Researcher: A lone tryptophan sits among the leucines, threonines and tyrosines of this mostly helical site. The target is Cmr5, a CRISPR type III-B/RAMP module-associated protein from Cyanobacteriota.

Target sequence: MTTLDTRTIITPVYEALSGLRNQYNKNNTRLKEQKNQAVELYTYLATWGMMRLKAEEKALSQDGKKDVVKKYFQCLAQITSKPNLAQDSGLDTLKTLSSDEYLGLTGLGLAIAQEFGFWATAIYADITGDD

Starting minibinder: QKKKASKEEIKEFRKQYKAMMKRNIKNARRQLRRYFKRKLGIVDTEDPVEALVKRMKKAYKAGLNYIVKLLQ

Predicted structure:
Amino acid sequence: MTTLDTRTIITPVYEALSGLRNQYNKNNTRLKEQKNQAVELYTYLATWGMMRLKAEEKALSQDGKKDVVKKYFQCLAQITSKPNLAQDSGLDTLKTLSSDEYLGLTGLGLAIAQEFGFWATAIYADITGDD
Amino acid sequence: QKKKASKEEIKEFRKQYKAMMKRNIKNARRQLRRYFKRKLGIVDTEDPVEALVKRMKKAYKAGLNYIVKLLQ
């Protein structure tokens, strides 16, 4: 499907979060971690930037939070057709972008992150509480 | 292989993306103030939040052009 509208951004995000929810359906601790990270992606990205968020794939201690950061970069890689963004080499890819490309990717990344927060509220509606 | 978008499809995407950007920026200040207070322990949030909002607006504008180039 190649419909060009905001669903270009929404659909990969919805599918990523639905997939995580289904994969870990009876693991409430992991689901709470996933929800908490997903609802914070937007403000994290706005505050700390794309390279620091990419590093969190390895730096975070909670597996459910790692799940969400990994899915975020998988969505970003899919939308941009840049598969390296989802790989460990994605840090090198981010490091070598021109300033204009990095800024543009960040803007797209903010849109994706906001959708993560919104759809996590819906998909994880029954999961309550902070870890 | 991806199908290239028509000029009408690109115009509609720009319109929808700009509407999304405006909604996200309208709410960004409250989200960032809450984050600064709860996660970073910062009480006086006005100046750092405004600096981030300005950078976010620039990033959103650049992002629109970026994704349109990918879909041409």

How do they meet?

Modeller: That tryptophan, target W48, hydrogen-bonds to Y35 on the binder's first helix. The second helix lays M56 and Y60 against target Y42 and L110. All structures and outcomes here are computed, and none has experimental support.

Researcher: Each trial mutates the binder and is compared with the running best. Verdict on F36L?

Modeller: Beneficial, by prediction, so it is carried forward. F36, on the first helix, only grazes target T47, and leucine makes no lasting contact. Binder Y17 also stops packing on target I9. These contacts don't explain the gain.

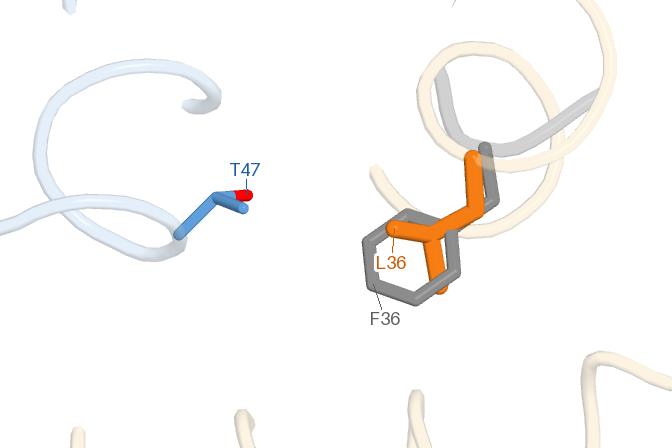
F36L beside target T47, with the old side chain gray, the new one orange and target residues blue. Throughout, dashed lines are the polar contacts of just the one model drawn; a bond that most other predictions lack is treated as absent in the text.

Researcher: Up, down, or flat: binding after N24R+Q31H?

Modeller: Predicted sharply down. On the first helix, arginine gains a salt bridge to target E115, while position 24's backbone hydrogen bond moves from target Y42 to Q114. Histidine adds a hydrogen bond to Y42. However, binder Q16, M20 and Y35 lose contacts with target T6, A111 and E40, respectively. The new polar bonds may come at the expense of the helix's fit.

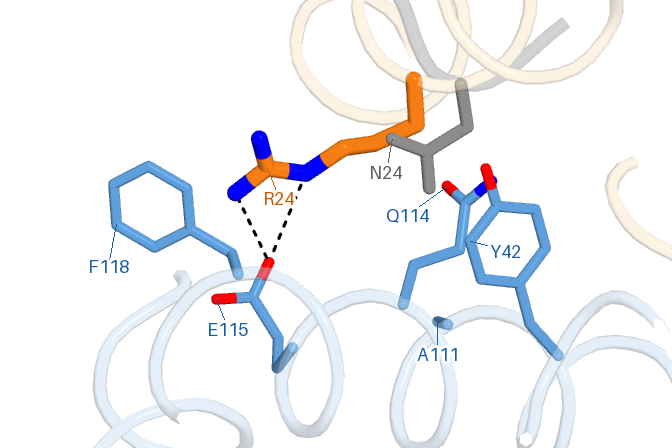
N24R with target Y42, A111, Q114, E115 and F118.

Researcher: Is binding enhanced by M56L?

Modeller: No, the prediction is diminished binding. Methionine packs against target Y42, A46 and L110. Leucine keeps the latter two but loses Y42, as does binder N24's backbone hydrogen bond. The shorter, branched side chain probably cannot span all three.

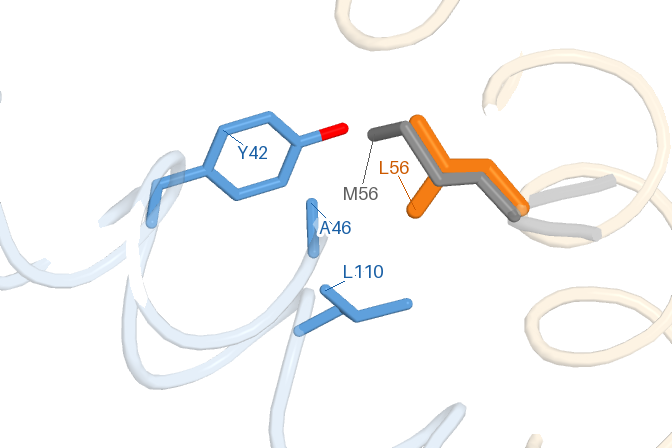
M56L with target Y42, A46 and L110.

Researcher: Verdict on E9W+M56L?

Modeller: Strongly detrimental in the model. The same Y42 contacts disappear, and first-helix position 9 trades packing on target L4 for D5. This fares worse than M56L alone, suggesting that bulky tryptophan adds its own cost.

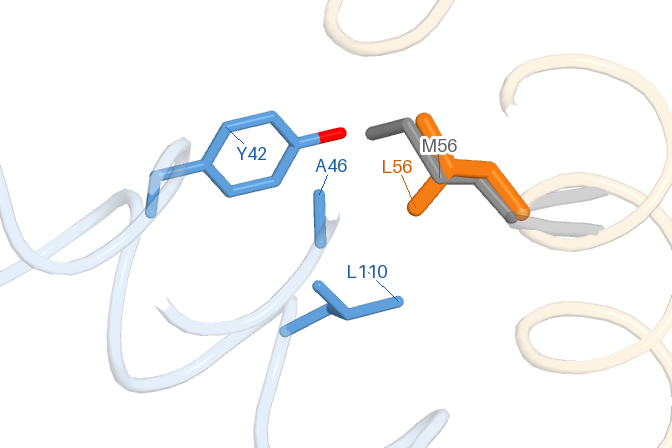
M56L, from the E9W+M56L pair, with target Y42, A46 and L110.

Researcher: Does binding go up, down, or stay flat after A59H+L70Q?

Modeller: Far down, as computed. On the second helix, alanine rests on target T106. Histidine extends to L103 and L110, hydrogen-bonding to L103's backbone. Glutamine replaces leucine's light touch on target I79 and T80 with a bond to T80's backbone. Burying polar groups may cost more than these bonds repay, but neither mutation is isolated.

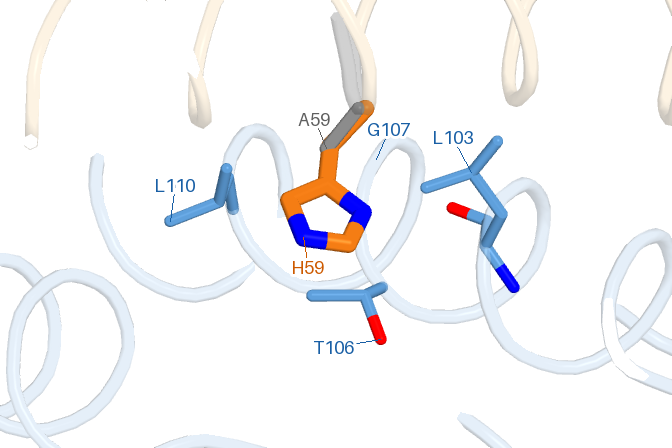
A59H with target L103, T106, G107 and L110.

Researcher: Does L52Y enhance binding?

Modeller: No, predicted binding is greatly diminished. This second-helix leucine brushes target A46 and T47. Tyrosine packs on T47, but binder L32 loses target T43, so the ring may be displacing its neighbours.

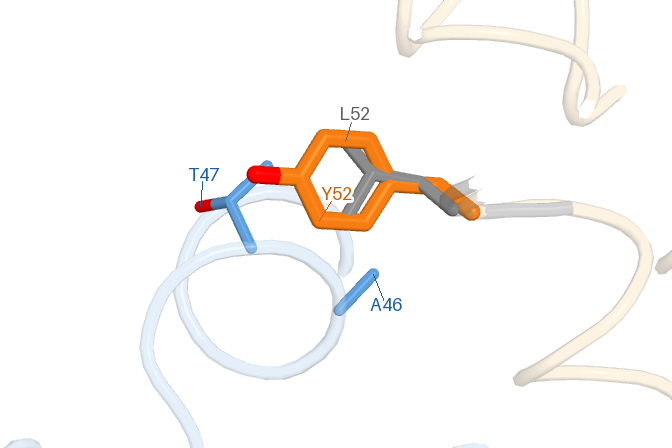
L52Y with target A46 and T47.

Researcher: Verdict on Q31W+L70K?

Modeller: Heavily detrimental, by prediction. Q31 normally lies against target Y42, and L70 near I79 and T80. The variant has no reliable modelled placement, so I can't say whether the added bulk or the charge is responsible.

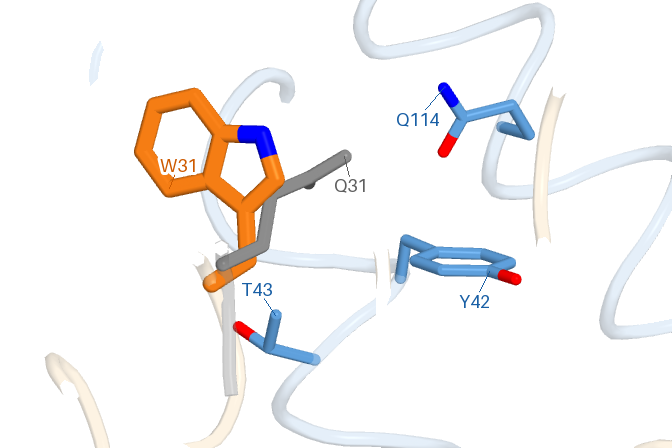
Q31W with target Y42, T43 and Q114.

Researcher: Up, down, or flat after K2R+Y66R?

Modeller: Modelled binding is steeply down. Position 2, in the binder's opening loop, goes from no persistent contact to skimming target M1. On the second helix, tyrosine's packing on target G104 gives way to arginine's on E101. Binder Q16 also loses its bond to target T6. Glycine leaves room for a flat ring, so losing that fit is a plausible cause, though unproven in a pair.

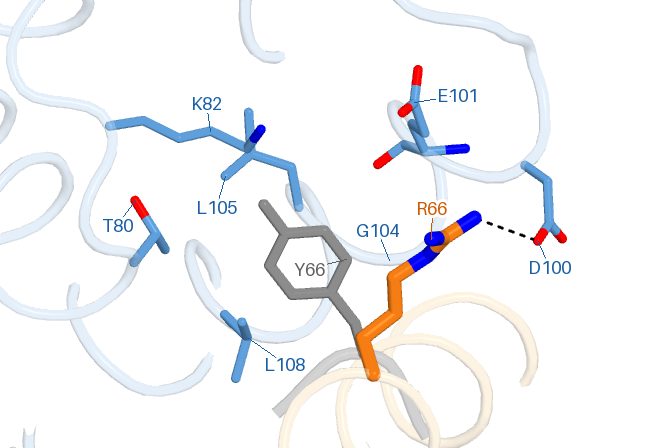
Y66R with target T80, K82, D100, E101, G104, L105 and L108.

Researcher: Is binding enhanced by L52Q?

Modeller: No, it is expected to be much weaker. Glutamine replaces leucine's light contacts with a hydrogen bond to the backbone of target A46. As with tyrosine, a new contact accompanies a worse result, perhaps because leucine's shape helps seat the binder's helices.

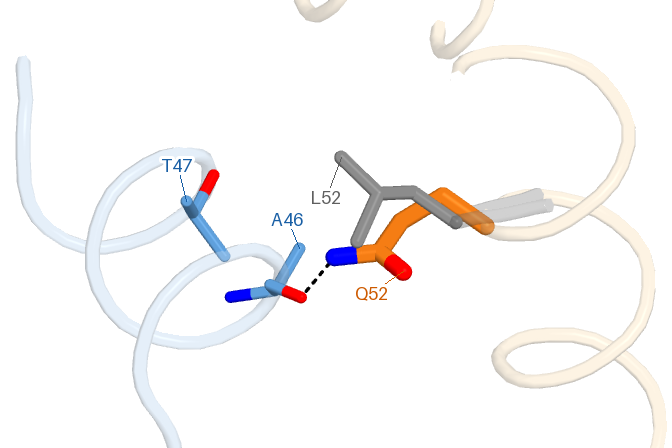
L52Q with target A46 and T47.

Researcher: Verdict on Y17D?

Modeller: Severely detrimental in the prediction, with no trustworthy arrangement of the complex. This first-helix tyrosine just reaches target G107 and L108. A short, charged aspartate probably suits that nonpolar surface poorly.

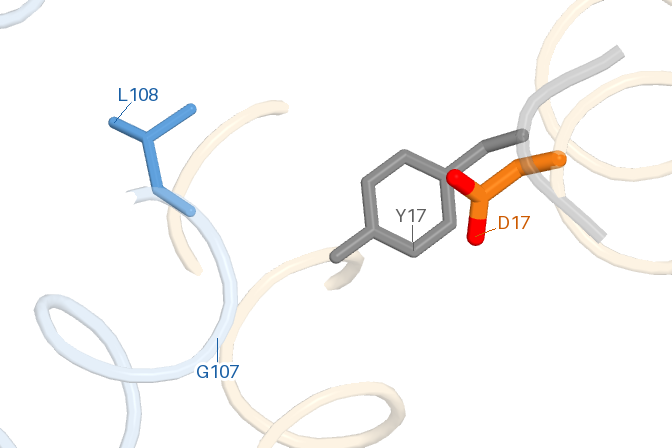
Y17D with target G107 and L108.

Researcher: Binding after K3S: up, down, or flat?

Modeller: Predicted flat, so the running best stands. This loop lysine grazes target M1 and T2, and serine only M1. There seems little to lose.

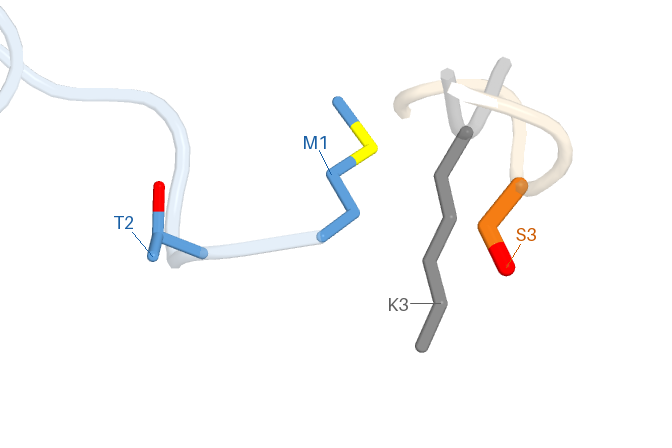
K3S with target M1 and T2.

Researcher: Does K2G enhance binding?

Modeller: No, computed binding is essentially unaltered, and it isn't kept. Neither lysine nor glycine holds a target contact here. That tolerance points further toward Y66R as the problem in the earlier pair.

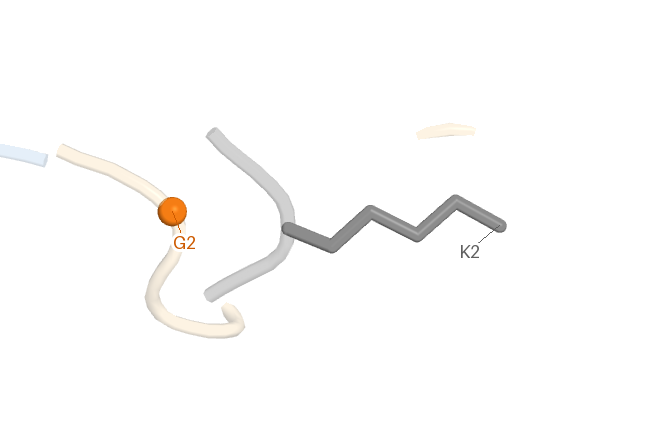
K2G, with no target residue near enough to draw.

Researcher: Verdict on K3R+Y17W?

Modeller: Beneficial, as modelled, and both join F36L in the running best. Arginine settles against target T2. Tryptophan turns tyrosine's marginal contact into packing on target G107, L108 and A111. Its broad ring plausibly covers this nonpolar patch better, consistent with aspartate's poor showing, though the two mutations share the credit.

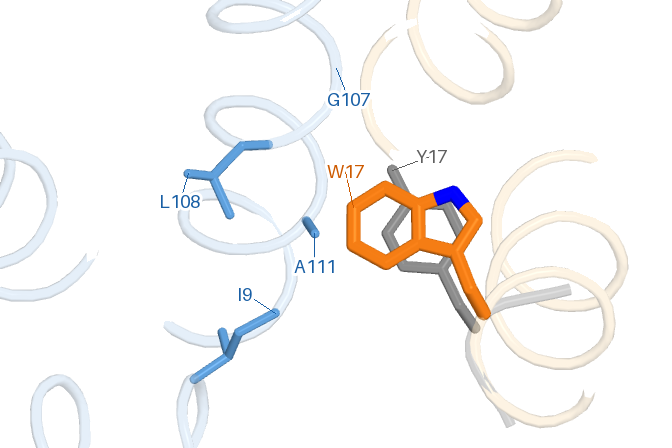
Y17W with target I9, G107, L108 and A111.

Researcher: Up, down, or flat with K4N+K58R?

Modeller: Flat by prediction, so neither is kept. Loop position 4 has no stable target contact either way. At second-helix position 58, arginine merely brushes target L103, as lysine does.

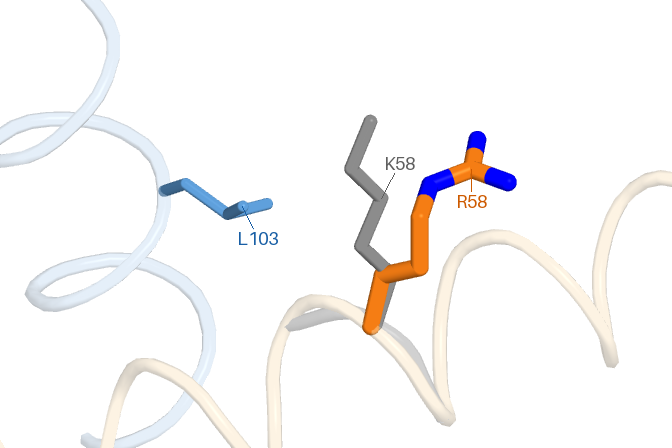
K58R with target L103.

Researcher: Is binding enhanced by K58L?

Modeller: No, it is essentially unaltered in the model, and lysine stays. Leucine also only skims target L103, suggesting this position is too peripheral for hydrophobicity to help.

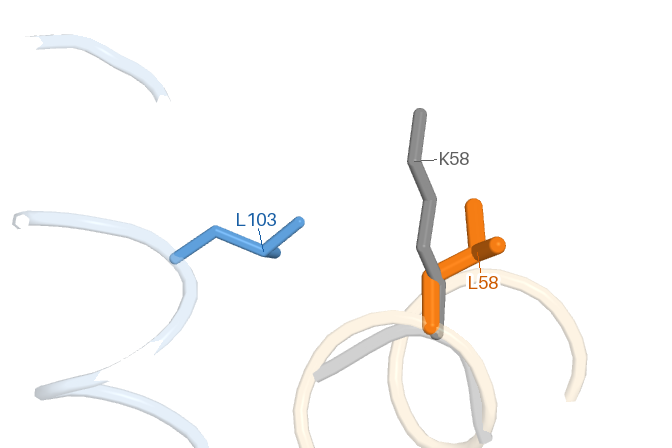
K58L with target L103.

Researcher: Verdict on L52K+M56L?

Modeller: Detrimental, as predicted binding falls. Lysine keeps leucine's packing on target T47 and adds a bond to its backbone, but binder L32 loses target T43. Position 56 again loses target Y42, although binder A28 now touches it. M56L already hurts alone, so lysine's share is unclear.

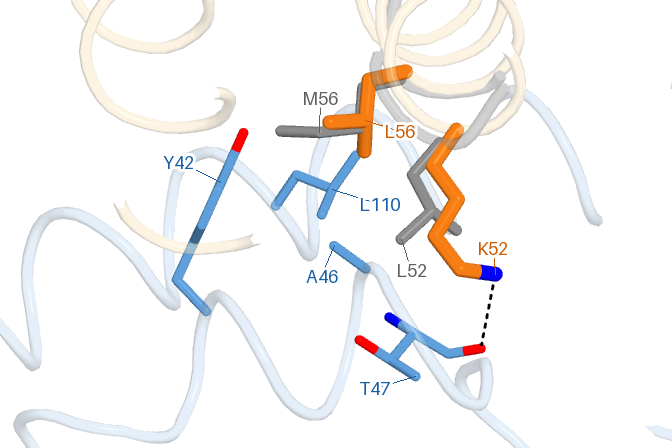
L52K+M56L with target Y42, A46, T47 and L110.

Researcher: Which design comes out best overall?

Modeller: The one carrying K3R+Y17W+F36L. Its interface is confidently modelled, and its predicted binding is far better than the starting design's.

Final sequence: QKRKASKEEIKEFRKQWKAMMKRNIKNARRQLRRYLKRKLGIVDTEDPVEALVKRMKKAYKAGLNYIVKLLQ

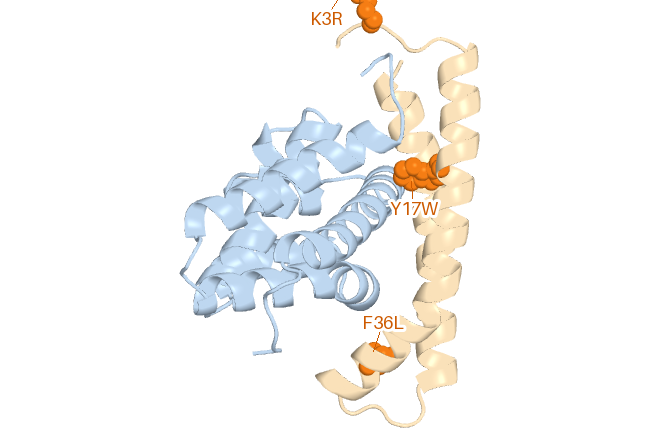
The final complex, target pale blue and binder pale orange, with side chains that differ from the start as orange spheres.

Researcher: What does this target want from a binder?

Modeller: The predictions favor nonpolar side chains that fit its helical surface. That means a large aromatic at binder position 17 over target G107, L108 and A111, a flexible methionine at 56 spanning target Y42, A46 and L110, and leucine at 52 beside target T47. Leucine is also preferred to phenylalanine at 36. Evidence from pairs supports keeping A59 small and Y66 aromatic, and retaining N24, Q31 and L70.

Binder Y35 and Y60 hydrogen-bond to target W48 and Y42, respectively, and binder K39 pairs with target E40, though none is varied here. Binder positions 2, 3, 4 and 58 look tolerant.

The predictions disfavor aspartate at 17, leucine at 56, and tyrosine or glutamine at 52. They also caution against trading a good fit for extra hydrogen bonds, which repeatedly appear in designs that fare worse.